Side-chain swaps in a minibinder against Flavobacterium TonB

Target, the energy transducer TonB from Flavobacterium: MKKTMGIQLCCILLLLTTHLVKAQDETTAPEAPVLELKEVEQPPEFPGGTDRFYDYFNSKFKKPEVPDLIGKVFISFIVEPDGTLTDLSVYRDIGFGVGEQALQIVKESPRWIAGRKEGKRVRVHYILPIGIYIGKHD

Starting binder: QEYFLVIFDPSKEQLKLIEKTLEESEDENPEKLLEKVFSKNPKLSKRQRNVLKQFFKHFKSKEKLLKEIRRLIKAQ

Backbone model:
């Protein structure tokens, strides 16, 4: 009776340790889904809001040597739950190195405020438009 | 000549309302035109007003200002 209980307890412990090892072996578990902006209840945000983003961007952006340029650059990225940005790319460029520079400036952002759905921070795909005007004055 | 950079524009719809305000005004002075734009477009945010203020102050005539507003609309 006691020897049978000891063997049974050993098998249960082995099964438990096998499950824990398998859980640890899945350290490369699939990433959480990335939501589109329309799917979230609270969109991700640059700290201090859009106005602070443009102050930040203007402080770093170096005007290209062109006499005239008007358009929008679009930068695509994921805002992670911890506010870091991943999977950054130039979605739409206007030339003259503007897209590459804008990408680098956005990549160097301080932490963003993550998007939320059902009270939880979620991964959100964001496409950020940046309007550029370089022209002559009177 | 001075070049300048505007990173955040009013929306295309707001730019069109600004264009209409400029077209309907008999004023030629950009500072007076800006005041009229603000009064007729109360939904402009504080940031958008500051961007417009910086933009308008670099023009000396309604004609040039209106031309550049139209270019901004087309570039949207």
């Amino acid at each position: 009776m006691k020897k049978t209980m000891g063997i049974q307890l050993c098998c249960i412990l082995l099964l438990l340790t096998t499950h824990l090892v398998k859980a640890q072996d899945e350290t490369t578990a699939p990433e959480a889904p990335v939501l589109e902006l329309k799917e979230v209840e609270q969109p991700p945000e640059f700290p201090g809001g859009t106005d602070r983003f443009y102050d930040y961007f203007n402080s770093k952006f170096k005007k290209p040597e062109v006499p005239d340029l008007i358009g929008k650059v679009f930068i695509s990225f994921i805002v992670e739950p911890d506010g870091t940005l991943t999977d950054l790319s130039v979605y739409r460029d206007i030339g003259f190195g503007v897209g590459e520079q804008a990408l680098q400036i956005v990549k160097e952002s301080p932490r963003w405020i993550a998007g939320r759905k059902e009270g939880k921070r979620v991964r959100v795909h964001y496409i950020l438009p940046i309007g550029i005007y370089i022209g002559k004055h009177d | 000549q001075e070049y300048f950079l505007v990173i955040f524009d009013p929306s295309k719809e707001q730019l069109k309302l600004i264009e209409k305000t400029l077209e309907e005004s008999e004023d030629e002075n950009p500072e007076k035109l800006l005041e009229k734009v603000f009064s007729k477009n109360p939904k402009l945010s504080k940031r958008q007003r500051n961007v417009l203020k910086q933009f308008f102050k670099h023009f000396k005539s309604k004609e040039k200002l209106l031309k550049e507003i139209r270019r901004l609309i087309k570039a949207q």

All structures and binding effects were computed, not measured, and may be mistaken.

1. The predicted effect of A75Y on binding was neutral. Ala75, in the binder's fourth helix, rested against target Ile70, and the much larger tyrosine found no further partner. The parent was retained.

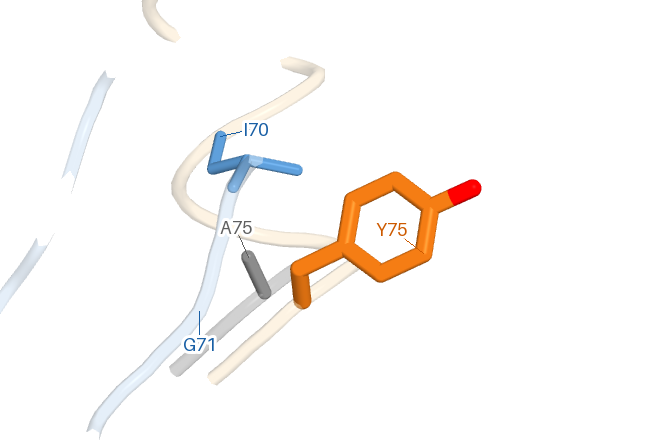
A75Y beside target Ile70 and Gly71, with the old side chain in gray, the new one in orange and target residues in blue. Only one of the repeated predictions is pictured each time, with dashes for its possible hydrogen bonds; only those that persist from model to model count as bonds in the text.

2. Per the model, D9N greatly boosted affinity for the target. Asp9, in the loop after the binder's first strand, had no lasting target contact, whereas asparagine lay against target Tyr54 and Pro129. Hydrogen bonds also appeared from binder Ser45 to target Asp51 and between the backbones of binder Phe8 and target Gly131. A neutral amide was probably easier than a carboxylate to shelter beside the two rings. This variant became the parent.

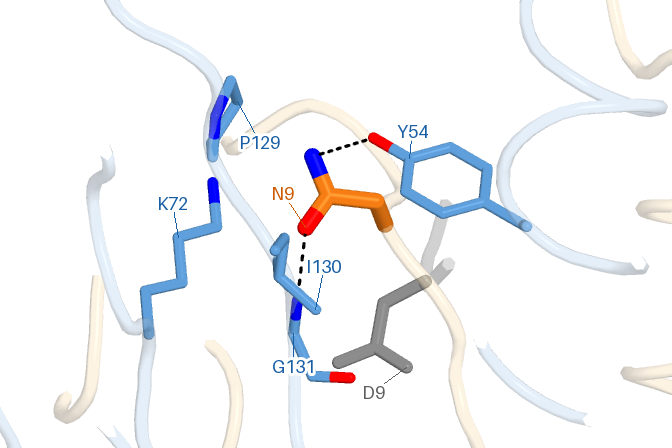
D9N with target Tyr54, Lys72 and Pro129.

3. The modelled interaction of the R47F variant kept about the strength of the parent's. Arg47, in the binder's third helix, lay along target Asp51, Tyr54 and Asp55 and formed a salt bridge with Asp55. Phenylalanine touched only Asp51 and Tyr54, suggesting that the bridge was dispensable or that aromatic packing compensated for it. The swap was not kept at this step.

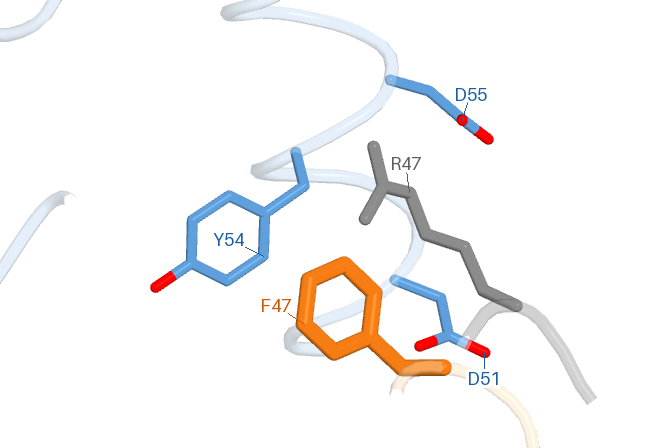
R47F with target Asp51, Tyr54 and Asp55.

4. Against the parent, F8N was predicted to give a far poorer binder. Asparagine touched target Tyr54, but the backbone hydrogen bond from this strand position to target Gly131 disappeared, and binder Leu5 lost target Lys63 and Ile134. Asparagine favors strands less than phenylalanine does and may have loosened the pairing with the target. The parent stood.

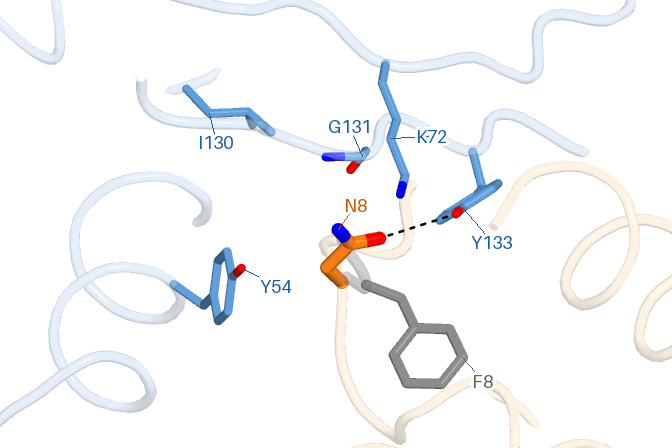
F8N with target Tyr54, Gly131 and Tyr133.

5. Under E2G, F8W, R47F and L72M together, predicted binding was better. Gly2 preserved the backbone hydrogen bond to target His137, while Trp8 kept the one to target Gly131 and added packing on target Tyr133. Phe47 again gave up the salt bridge to target Asp55, and Met72 touched Tyr133 as leucine had. Around that tyrosine, binder Val6 and Gln76 gained contacts while binder Phe55 and Glu68 lost theirs. The larger ring at position 8 was a plausible contributor, but no single swap could be credited. All four entered the parent.

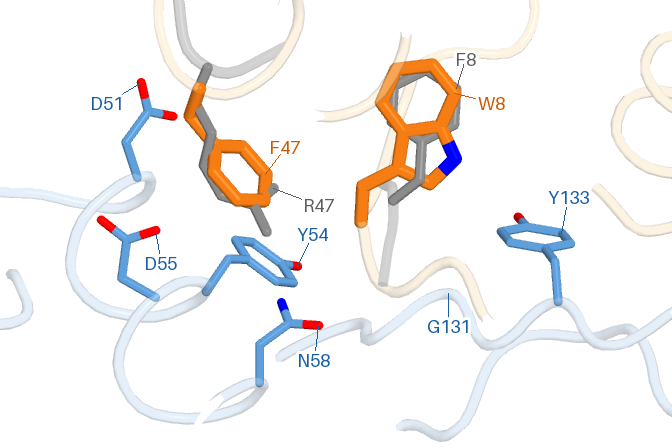
R47F and F8W with target Asp51, Tyr54, Asp55, Gly131 and Tyr133.

6. The computed effect of F59H on binding was strongly detrimental. Phe59, in the loop between the binder's third and fourth helices, leaned on target His137, whereas histidine only grazed target Lys136. The smaller, more polar ring may have supported this loop less well. The swap was rejected.

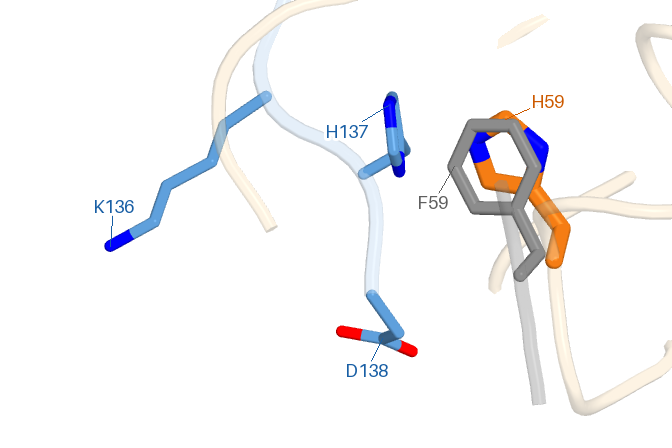
F59H with target Lys136, His137 and Asp138.

7. According to the model, N9A lowered affinity. In this parent, binder Asn9 sat against target Tyr54 and Pro129 and hydrogen-bonded to target Lys72. Alanine retained only the proline contact, which suggested that the amide's reach and hydrogen bonding mattered, beyond the removal of the original charge. Asn9 stayed.

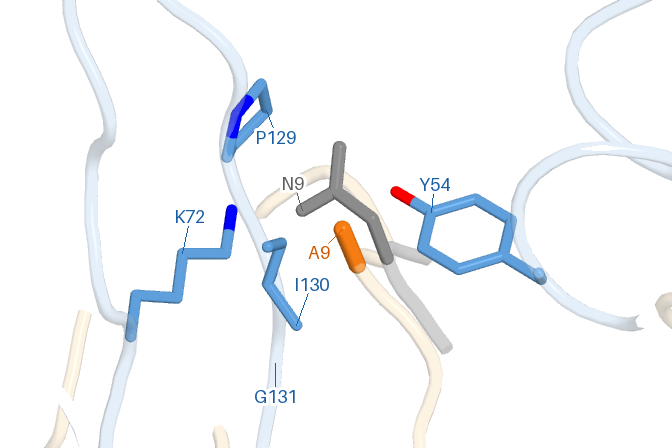
N9A with target Tyr54, Lys72 and Pro129.

8. The predicted interaction of the A75V variant gained strength over the parent's. Binder Ala75 reached only target Ile70, but valine also met target Gly71 and Tyr133. A compact, branched side chain apparently filled this nonpolar space in a way that neither alanine nor the tyrosine of step 1 had. The swap was carried forward.

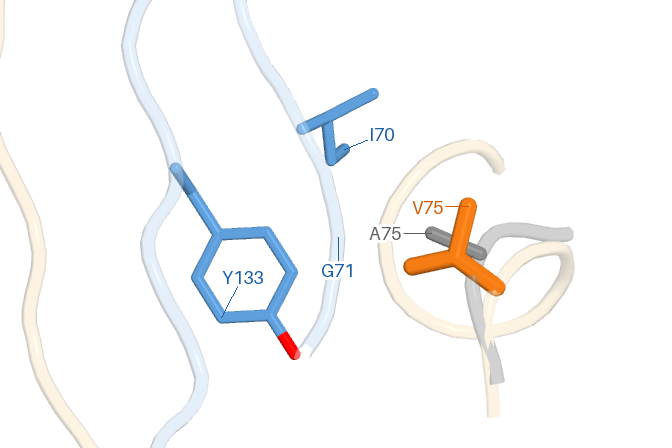
A75V with target Ile70, Gly71 and Tyr133.

9. Relative to the parent, F4W, L5Q, I7L and F59H together were predicted to leave a much poorer binder. On the binder's strand, Trp4 kept phenylalanine's contacts from target Tyr133 to His137 and added a hydrogen bond to the Lys136 backbone. Gln5 put a polar group against target Phe61 and Ile134 and lost Lys63. Leu7 gained target Tyr54 and Ile132 but lost a backbone hydrogen bond to Asn58. His59 had no stable contact, and binder His58 and Lys60 lost their backbone bonds to target Asp138. Because F59H alone had been damaging, the strand swaps could not be judged individually. None was kept.

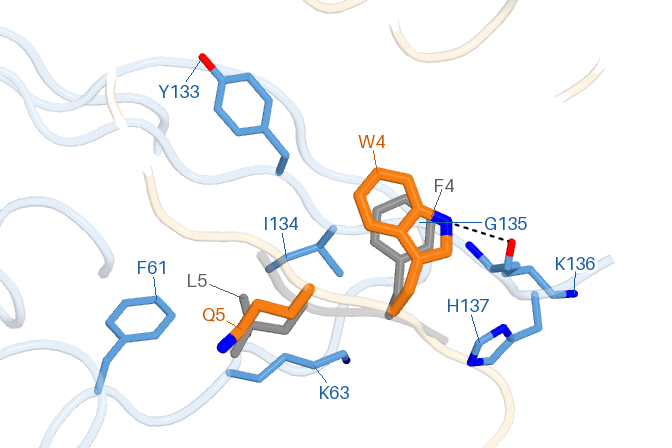
F4W and L5Q with target Phe61, Lys63 and Tyr133 through His137.

10. With F59A, modelled binding was far worse. Binder Phe59 only brushed target Lys136 and Asp138 in this parent, and alanine still brushed Asp138, although binder Lys64 lost its salt bridge to that aspartate. Such light direct contact did not account for the size of the loss, so the ring may have served mainly to shape the binder's own loop. The parent was unchanged.

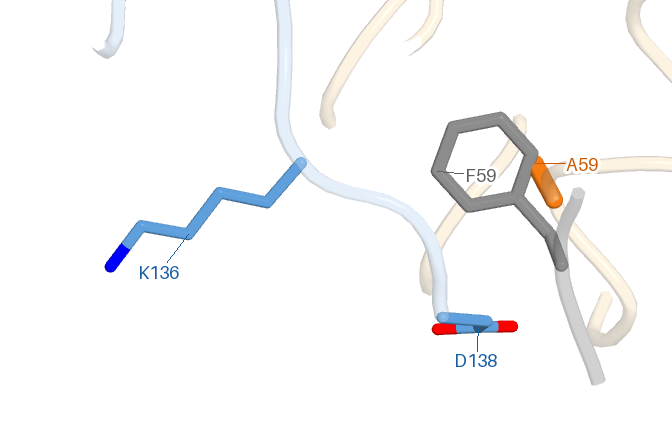
F59A with target Lys136 and Asp138.

11. The effect of K67R on binding was computed to be neutral. Neither lysine nor arginine at this site in the binder's fourth helix engaged the target, and the positive charge was conserved. Lys67 was retained.

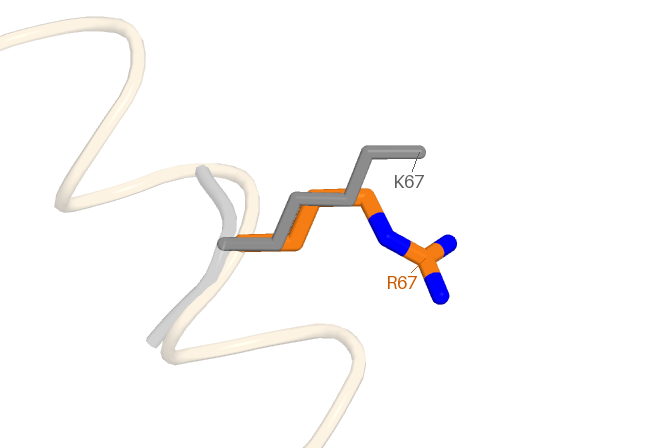
K67R, with no target residue near enough to be drawn.

12. Per the model, F59H, now made alone in the parent carrying Val75, lowered affinity. Histidine kept a glancing contact with target Lys136 but not with Asp138, and the salt bridge from binder Lys64 to Asp138 was lost, as it had been with alanine. The penalty was smaller than in step 6, but again suggested that a polar ring could not stand in for phenylalanine. The swap was discarded.

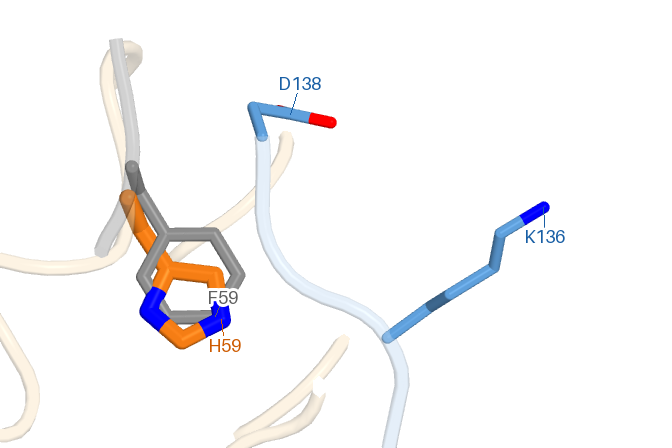
F59H with target Lys136 and Asp138.

13. The N50K variant was predicted to bind about as strongly as the parent. Asn50, in the binder's third helix, had no persistent target contact, and lysine formed a salt bridge with target Asp55. As in step 3, a bridge to this aspartate seemed to matter little, perhaps because water competed for both charges. The parent stood.

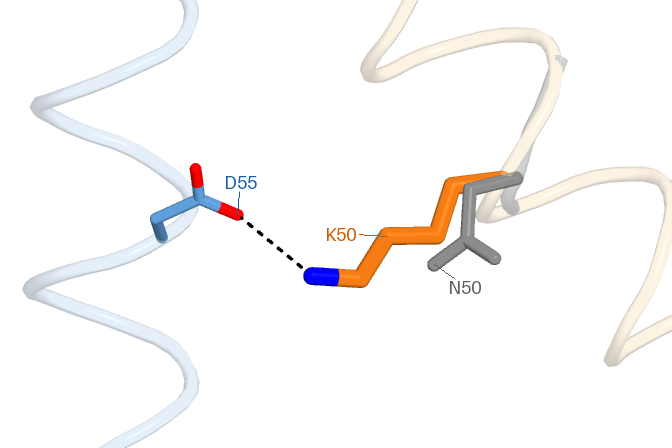
N50K with target Asp55.

14. Against the parent, Y3E, K46R, H58N and Q76E together left predicted binding essentially unchanged. Glu3 traded tyrosine's broad contact with target Lys63, Pro67, Gly135 and Lys136, and its backbone bond to His137, for a salt bridge with Lys63. Arg46 bridged to target Asp51 and Asp55, where lysine had only skimmed Asp51. Asn58 preserved histidine's contacts with target His137 and Asp138. Glu76 lost glutamine's hydrogen bonds to target Lys72 and Tyr133. Gains and losses may have cancelled, or each may have been small. The set was not adopted.

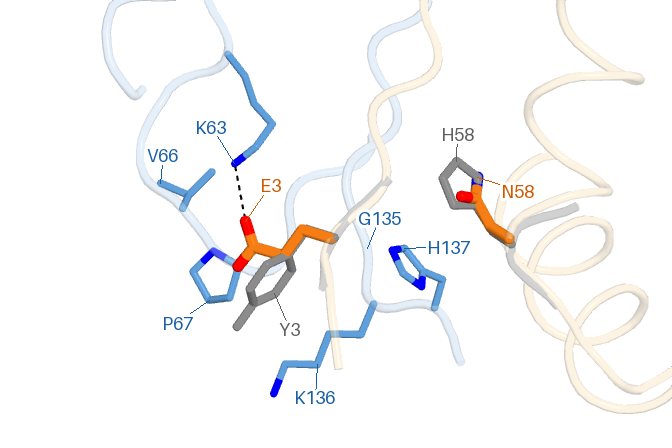
Y3E and H58N with target Lys63, Pro67, Gly135, Lys136 and His137.

15. Under Q54I, computed binding was worse. Neither side chain at this position in the binder's third helix held a contact with the target. Elsewhere, binder Val6 and Trp8 lost their packing on target Tyr133 and binder Phe4 lost target Ile134, while binder Phe55 and Glu68 picked up Tyr133. The cause was unclear, though a β-branched residue in the helix may have shifted the binder's fold. Gln54 stayed.

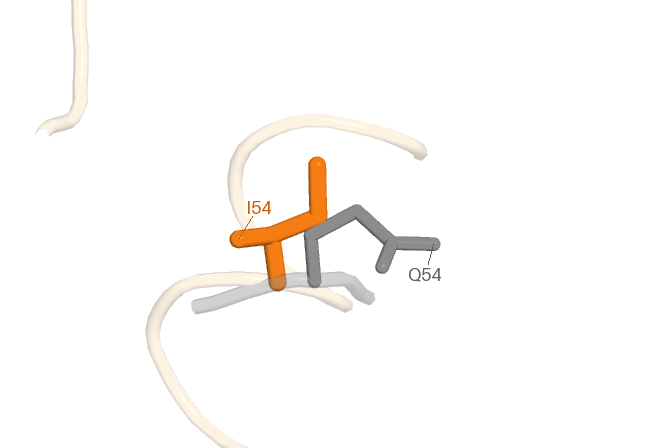
Q54I, with no target residue near enough to be drawn.

16. The predicted effect of F59K on binding was detrimental. Where binder Phe59 had made only light contact, lysine hydrogen-bonded to the backbone of target Lys136 and formed a salt bridge with target Asp138. However, binder Phe4 lost its packing on target Tyr133 and Ile134, and binder Arg71 lost its bridge to target Asp68. The new polar contacts apparently could not replace a structural role of the hydrophobic ring. The swap was rejected.

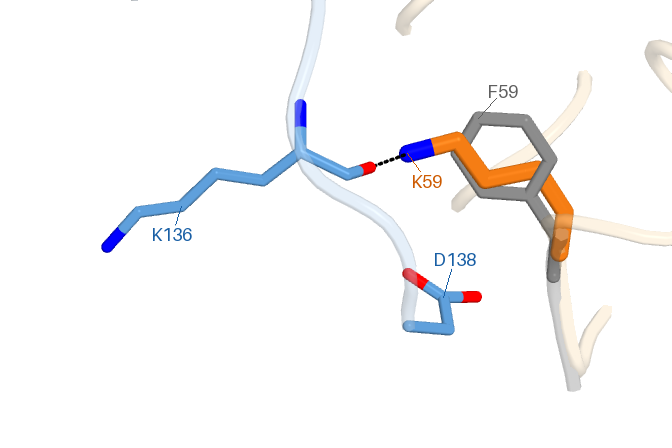
F59K with target Lys136 and Asp138.

The best design was the parent from step 8, which carried E2G, F8W, D9N, R47F, L72M and A75V. It was predicted to bind far better than the starting design, with a confidently modelled interface.

Final binder: QGYFLVIWNPSKEQLKLIEKTLEESEDENPEKLLEKVFSKNPKLSKFQRNVLKQFFKHFKSKEKLLKEIRRMIKVQ

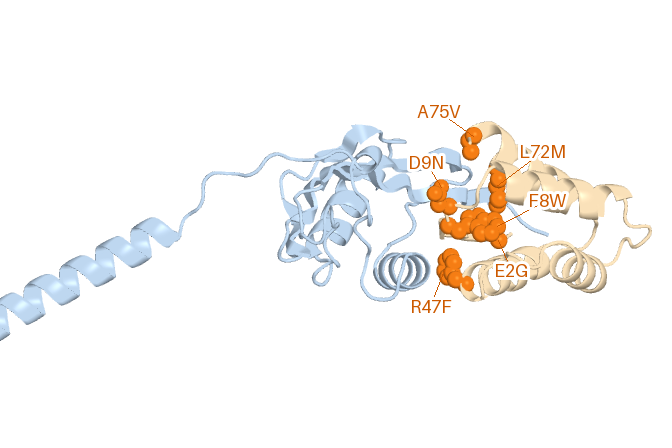
The final complex, with the target in pale blue, the binder in pale orange and side chains that differ from the start as orange spheres.

The predictions favored a binder strand paired with the target's Gly131 to His137 stretch through the backbones of binder positions 2, 4, 6 and 8. An aromatic residue suited position 8, and asparagine did not. Binder Leu5 and Ile7 supplied hydrophobic packing around target Phe57, Phe61 and Ile134, although neither was tested alone. The clearest single gains came from a neutral amide at binder position 9, beside target Tyr54, Pro129 and Lys72, and from a compact, branched hydrophobic residue at binder position 75, against target Ile70, Gly71 and Tyr133.

The predictions also favored keeping binder Phe59, in the loop that met target His137 and Asp138, and binder Gln54, although neither made much direct contact in the final design. They disfavored histidine, alanine or lysine at binder position 59, isoleucine at 54, and aspartate or alanine at 9. Added salt bridges to target Asp51, Asp55, Lys63 or Asp138 brought no net predicted gain in the variants that formed them.